# Fitting a minibinder to an SRPBCC protein

The binder covered a mixed surface on the SRPBCC domain-containing protein of Luteolibacter luteus: a hydrophobic patch formed by strands and loops, ringed by charged side chains and bordered by a helix. The binder was a three-helix miniprotein of 90 residues. Nothing was made or assayed, so all structures and outcomes here are computed.

Target: MASGDSPLVVVTHIYPFQRETVFNAWLDPGKVGKWMFGPPLREETIVRMGLEARVGGHFSFVVNREGKDFDHVGEYLEIESPQLLAFTWGIKGMSEDPESRVRVEIVPTTGGCELSLQHQIPAEWAEFVNRTKEGWTKMLASLEKTLAREGKA

Starting binder: SAAERAEELRELRRVHRKLFMMFEVYGSPEDEPVQPDDLALLRREHDYLRERGLGQEELTDAELQANFDRIFFAALDIVERRIAELEAAQ

This is the structural model for those sequences.
């Protein structure tokens, strides 16, 4: 059944790492700056990666593209290591924004874990559903590459 | 009028949100092609701004595709400046 007014983006990725390793990469600002932003994903530089890893804590991820800063902000709604992370997602300065929500669930598999990401898109932005799915797909693949490099395995 | 300014501000804030969302999901190495949906979305907002006299040149689709990033960031700057002007006049 189609959702009511808000489309839902769902992306999954299977990792050859323990859930704890994958989960912790979402709450480590040094890792977030490596896997979620920057080349080769986008032509941008990291300005600041800050987060408070607690329910009610906030994050601010700032990048510069073409001379302009973009500040990705949100609040952590649920943090249940190593299986559940939920947060709001937006860009600072967007007036009258509908709230965008992301929920990440991580379950074990025989060879590691499977991450499932759900991103609730406001109905006004339904035309971005495919691009949002593509973006998360690329970022989750970048996470795997980042973790593989750090493991030197 | 005040009603006309309020409506223009609402429309520009909608365009601003669309451009910001496009920014979030768009971004690629120079060698990746611009997808048709992205081109169509930027075309729509480019034409909207041009019809309002807000500084965008008339472009063919080929020119828009070849200059996608430049036109996108120019549109974002135009919208932000016009929003600031309208907010200051309130």
């Amino acid at each position: 059944m189609a959702s009511g007014d808000s489309p839902l983006v769902v992306v999954t990725h299977i990792y050859p790492f323990q859930r704890e390793t994958v989960f912790n990469a979402w709450l480590d600002p040094g890792k977030v700056g490596k896997w979620m932003f920057g080349p080769p994903l986008r032509e941008e530089t990291i300005v600041r990666m800050g987060l408070e890893a607690r329910v009610g804590g906030h994050f601010s991820f700032v990048v510069n593209r073409e001379g302009k800063d973009f500040d990705h902000v949100g609040e952590y709604l649920e943090i249940e290591s190593p299986q559940l992370l939920a947060f709001t997602w937006g860009i600072k300065g967007m007036s009258e924004d509908p709230e965008s929500r992301v929920r990440v669930e991580i379950v074990p598999t025989t060879g590691g874990c499977e991450l499932s990401l759900q991103h609730q898109i406001p109905a006004e932005w339904a035309e971005f559903v495919n691009r949002t799915k593509e973006g998360w797909t690329k970022m989750l693949a970048s996470l795997e590459k980042t973790l593989a490099r750090e493991g030197k395995a | 009028s005040a009603a006309e300014r309020a409506e223009e501000l609402r429309e520009l804030r909608r365009v601003h949100r669309k451009l910001f969302m496009m920014f979030e999901v768009y971004g690629s190495p120079e060698d990746e092609p611009v997808q048709p949906d992205d081109l169509a979305l930027l075309r729509r907002e480019h034409d909207y701004l041009r019809e309002r006299g807000l500084g965008q040149e008339e472009l063919t689709d080929a020119e828009l595709q070849a200059n996608f990033d430049r036109i996108f960031f120019a549109a974002l700057d135009i919208v932000e400046r016009r929003i600031a002007e309208l907010e200051a006049a309130q």

The starting design, which served as the first lead, laid helix 1 across target F70, I91, M94, W125 and F128. Helix 2 met target E127 and R131, and helix 3 lay over target E66, K68 and F70. Mutations always refer to the binder.

## 1. M21Y + V25Q + L76Q

The predicted effect of M21Y + V25Q + L76Q was negligible, and the lead stayed. Y21 kept methionine's packing on target W125 and F128 and added S95. Both polar glutamines only grazed the target, where V25 had rested on R131 and T132, and L76 on K68 and F70.

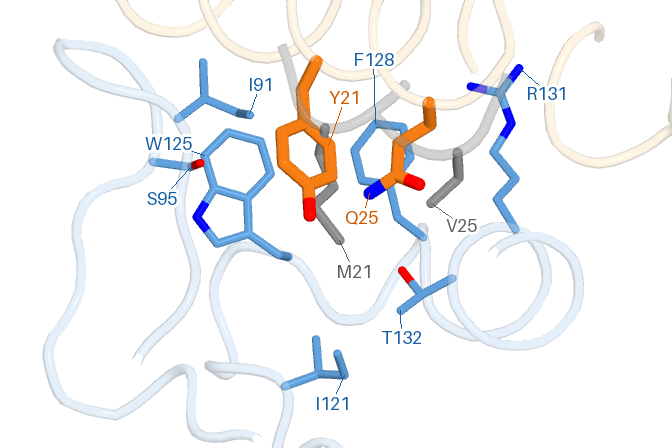
M21Y and V25Q near target W125, F128 and R131, with old side chains gray, new ones orange and target residues blue. The close-ups each come from a single predicted structure, whose polar contacts are dashed; the text counts only contacts that most of the models share.

## 2. M21G + F23A + D37E

Set against the current lead, M21G + F23A + D37E was predicted to bind equally well and was not kept. Glycine gave up most packing on target W125 and F128, while A23 retained the backbone hydrogen bond to target R65 and contact with F70. E37 hydrogen-bonded to target N130 instead of R131. The contacts do not explain why losing so much bulk was tolerated.

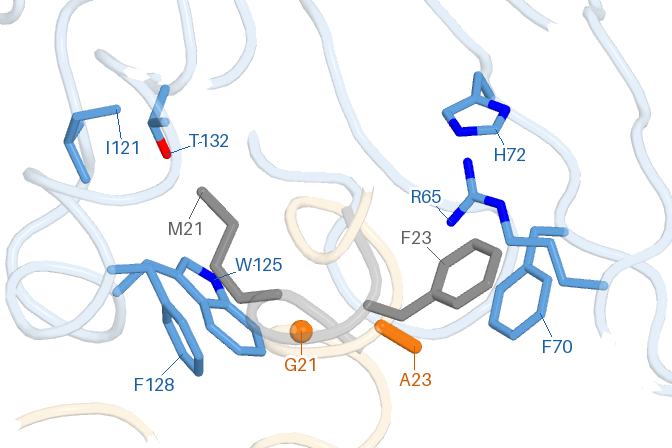
F23A and M21G near target R65, F70, W125 and F128.

## 3. E24D

With E24D, predicted affinity held steady, and the lead was unchanged. The shorter acid still packed on target I91 and added a hydrogen bond to W89, while binder D37 lost its bond to target R131.

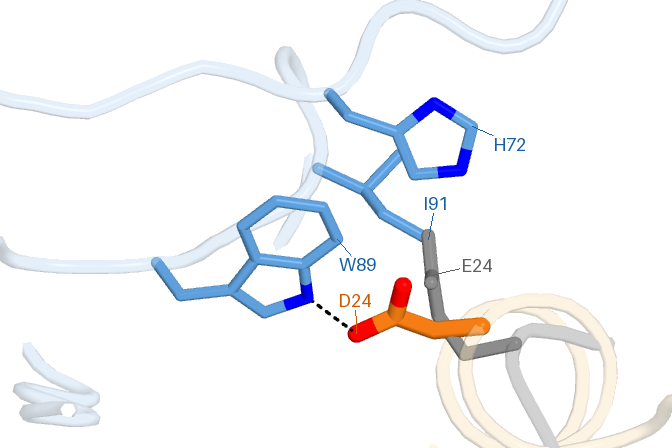
E24D near target W89 and I91.

## 4. F73V

F73V was predicted to bind better and became the current lead. On helix 3, phenylalanine had packed on target R65, E66 and F70, whereas valine met E66, K68 and F70. Binder H16 and R17 also gained contacts with target S95, suggesting that the smaller side chain let helix 1 settle more closely.

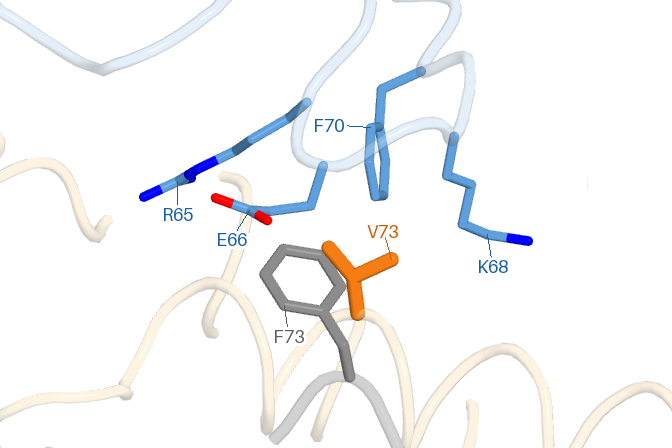
F73V near target R65, E66, K68 and F70.

## 5. H16D + F20H + G27P

H16D + F20H + G27P left predicted binding unchanged and was set aside. D16 added a hydrogen bond to the backbone of target S95 but left M94. H20, a smaller ring, kept target I91 and M94 but lost G93, while P27 brought its loop against target G135 and K138.

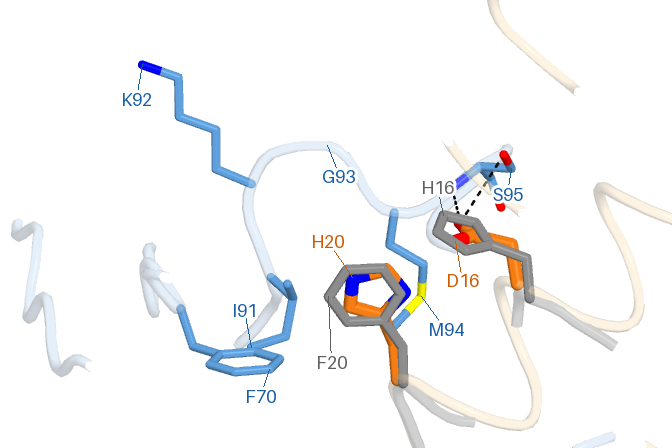
H16D and F20H near target I91, M94 and S95.

## 6. R13A + M22L + D69E

Modelled engagement with R13A + M22L + D69E was comparable to the current lead, which stayed. The pose shifted, and binder positions 13, 16 and 17 lost contacts with target S95, while L22 packed more firmly on target F128. E69 lost aspartate's salt bridge to target R65 and remained near the like-charged E66.

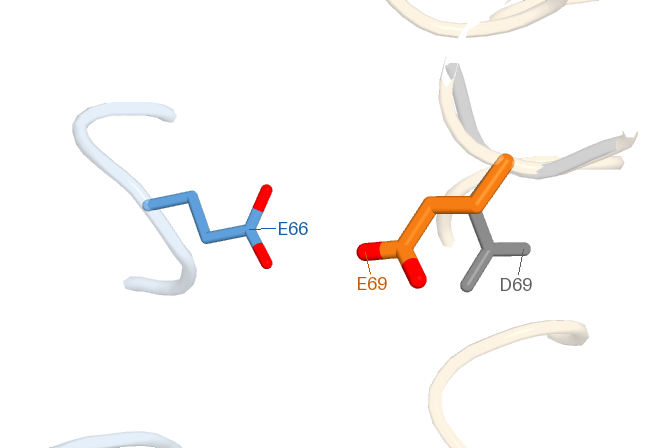
D69E near target E66, with the old binder laid onto the new pose.

## 7. F20V + F23Q + R70S

F20V + F23Q + R70S was predicted to be inferior and was dropped. V20 lost target G93, Q23 lost target H72 and I91, and helix 1 lost several contacts with target S95. Binder position 70 only brushed target E66 either way, so weaker helix 1 packing seems the likelier cause.

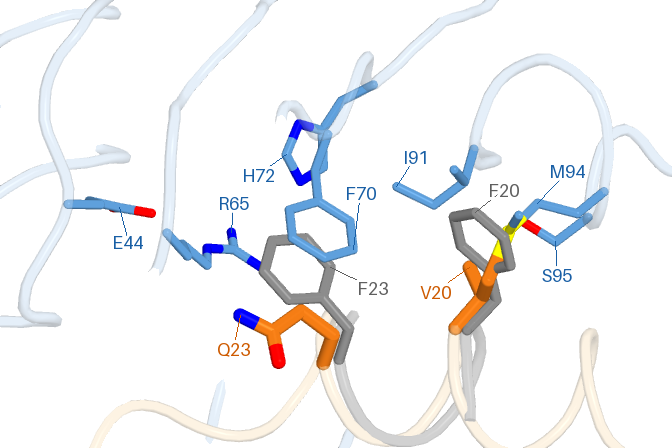
F23Q and F20V near target R65, F70, I91 and M94.

## 8. F20R + F23K + V73F

With F20R + F23K + V73F, predicted affinity fell sharply, and the variant was discarded. It could not be placed reliably on the target, so its contacts are unknown. Two charges replacing rings on the hydrophobic patch plausibly hurt, though the variant also undid F73V.

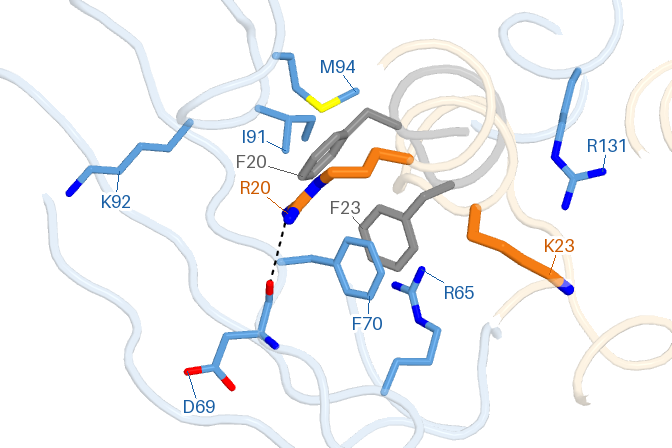
F20R and F23K near target F70, I91 and M94.

## 9. H16N + F23V + E24T

H16N + F23V + E24T scored better in the prediction and became the current lead. N16 hydrogen-bonded to target S95, now including its backbone. V23 kept target F70 and formed a backbone hydrogen bond to R65. T24 lost target W89 but stayed on I91, removing a charge beside that hydrophobic residue. No single mutation can take the credit.

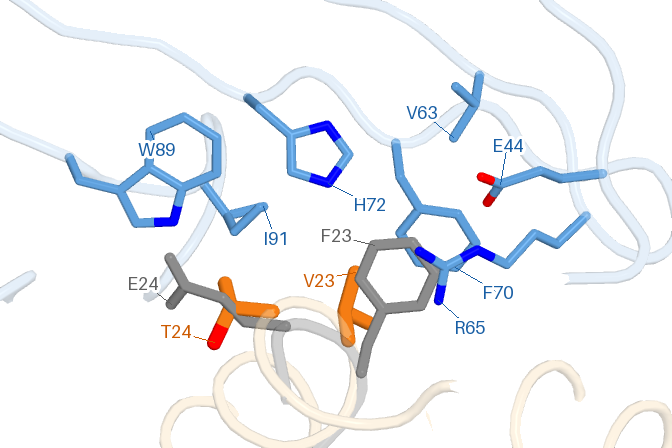
F23V and E24T near target R65, F70, W89 and I91.

## 10. R13K + M22L + G27P

Predicted binding increased with R13K + M22L + G27P, and all three were carried forward. K13 and L22 kept their predecessors' contacts with target S95 and F128, respectively. P27 traded a backbone hydrogen bond to target K138 for packing on R42. Proline may have stiffened the loop, but G27P and M22L had each appeared in a neutral variant, so the source of the gain is uncertain.

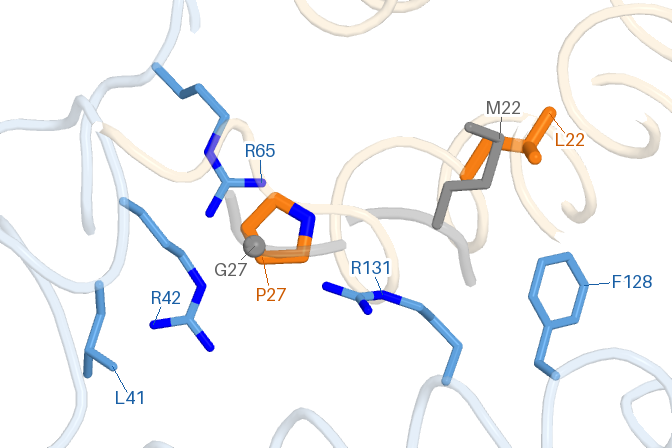
G27P and M22L near target R42 and F128.

## 11. F20R + E30K + D69A

F20R + E30K + D69A greatly reduced predicted engagement and was dropped. Phenylalanine had covered target F70, I91, G93 and M94, but arginine kept only M94, and binder N16 lost its hydrogen bonds to target S95. Position 30 stayed peripheral and A69 removed a repulsion with target E66, leaving the charge at position 20 as the main suspect.

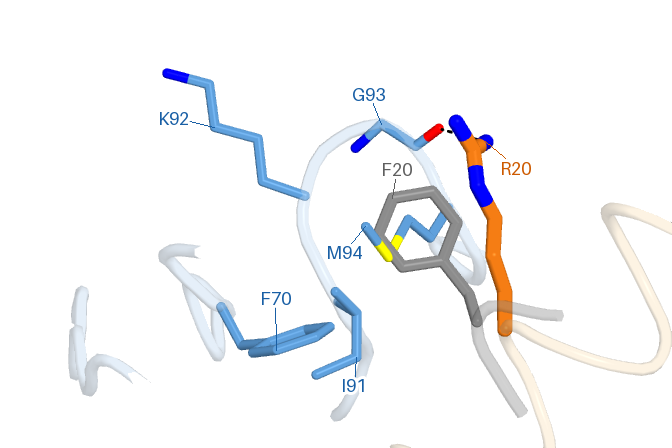
F20R near target F70, I91, G93 and M94.

## 12. F20Y + Y26M + A75N

In the prediction, F20Y + Y26M + A75N was indistinguishable from the current lead, which stayed. Y20 preserved phenylalanine's contacts, consistent with a site that suits an aromatic ring. M26 lost tyrosine's packing on target F128 and R131, and position 75 remained off the interface.

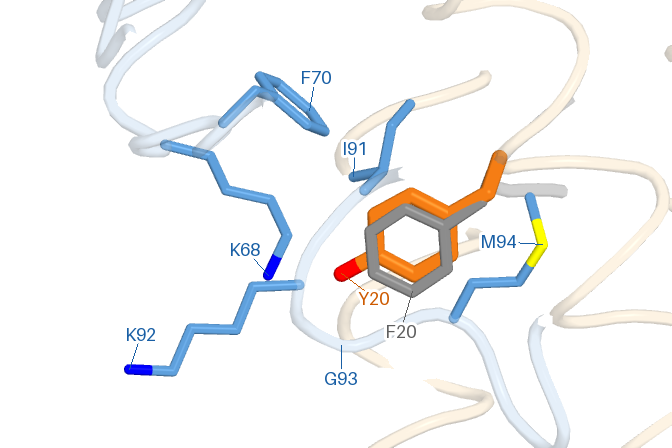
F20Y near target F70, I91, G93 and M94.

## 13. L41I

With L41I, predicted affinity fell, and leucine was retained. On helix 2, leucine had only skimmed target E127 and F128. Isoleucine packed on F128, but binder R44 lost its salt bridge to target E127. Branching nearer the backbone may have nudged the helix out of position.

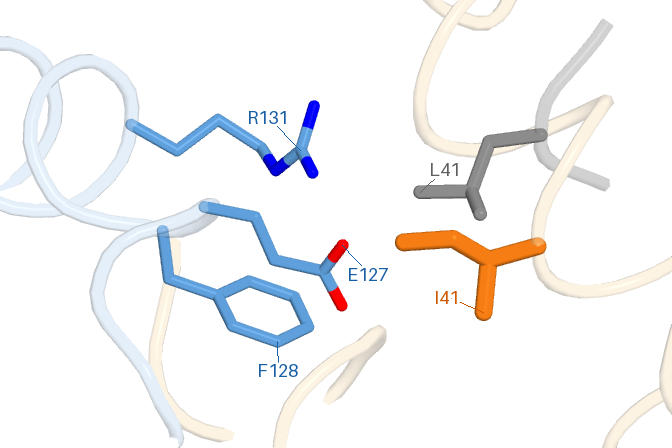
L41I near target E127 and F128, with the old binder laid onto the new pose.

## 14. Y26G + S28G + D77A

Y26G + S28G + D77A was predicted to bind worse and was not kept. G26 gave up packing on target F128 and R131, A77 lost the salt bridge to target K68, and binder N16 lost its bonds to target S95. Position 28 made little contact either way, but two glycines may have loosened the loop.

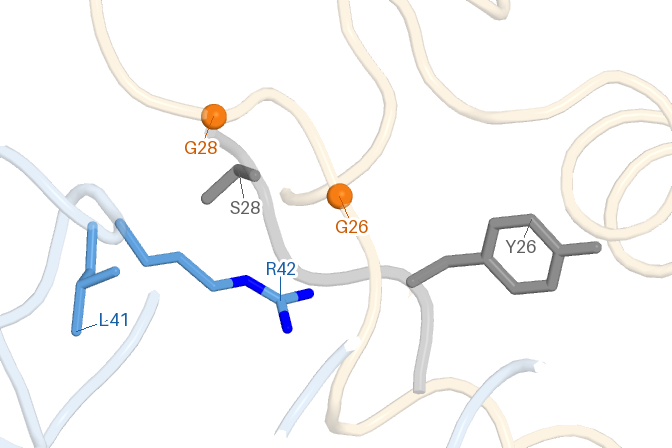
Y26G and S28G near target L41 and R42, with the old binder laid onto the new pose.

## 15. K18R + V25A + P29M

K18R + V25A + P29M produced no clear change in predicted binding, so the lead stayed. R18 lost lysine's salt bridge to target E127, A25 lost packing on target F128 and R131, and M29 remained peripheral. New contacts from binder L22 to target R65 and binder V23 to target I91 may have compensated.

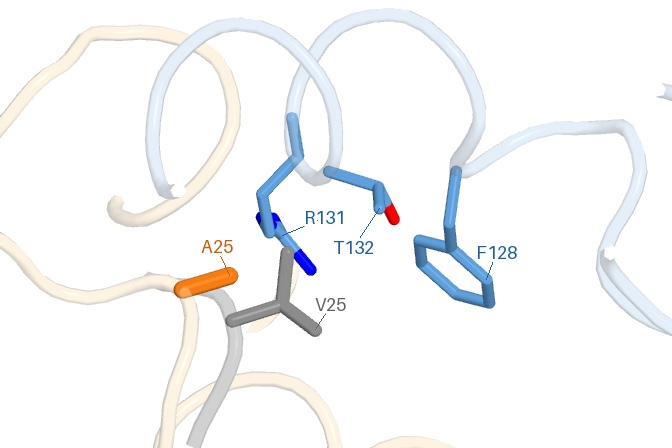
V25A near target F128 and R131.

## 16. K13I + L76M + I83V

Predicted engagement was greatly reduced by K13I + L76M + I83V, and the variant was dropped. M76 kept target K68 and F70 and reached M94, but positions 13, 16 and 83 all lost touch with target S95. Since R13A had been tolerated, the missing contact at position 13 alone probably does not explain the fall.

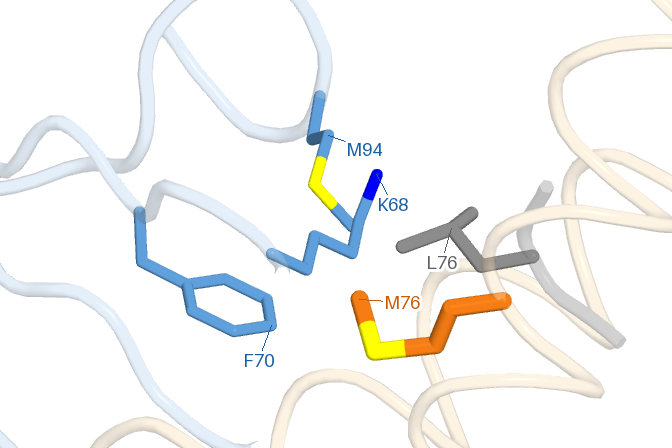
L76M near target K68, F70 and M94.

## What this target wants

The best design was variant 10, carrying R13K + H16N + M22L + F23V + E24T + G27P + F73V. It was predicted to bind far better than the start, with a confidently modelled interface.

Final binder: SAAERAEELRELKRVNRKLFMLVTVYPSPEDEPVQPDDLALLRREHDYLRERGLGQEELTDAELQANFDRIFVAALDIVERRIAELEAAQ

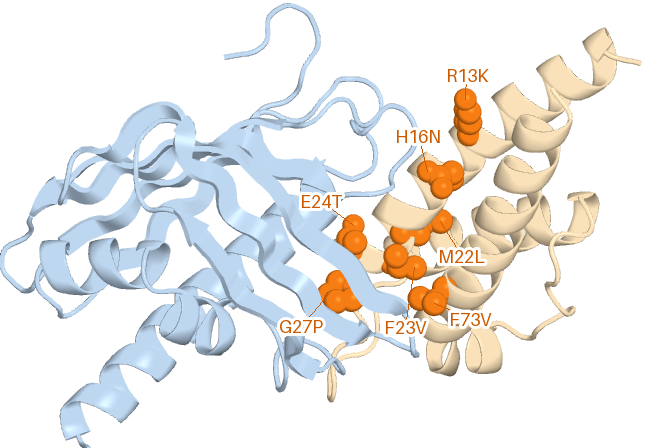
The final complex, with the target pale blue, the binder pale orange and changed side chains as orange spheres.

The predictions favor a binder whose helix 1 carries the interface. Position 20 suits an aromatic ring over target F70, I91, G93 and M94, with compact, uncharged residues at 23 and 24. M21 and L22 cover target F128, though position 21 tolerated wide variation. Position 16 suits a polar residue bonding to target S95; losing those bonds usually accompanied weaker predicted binding.

On helix 3, valine was preferred to phenylalanine at 73, the only gain traced to a single mutation. At the rim, the best design paired binder R17 with target E96 and E124, binder K18 and R44 with target E127, and binder D77 and E80 with target K68.

The predictions disfavor isoleucine at 41 and, on evidence from combined mutations, positive charge at 20 or 23 and extra glycines in the loop after helix 1.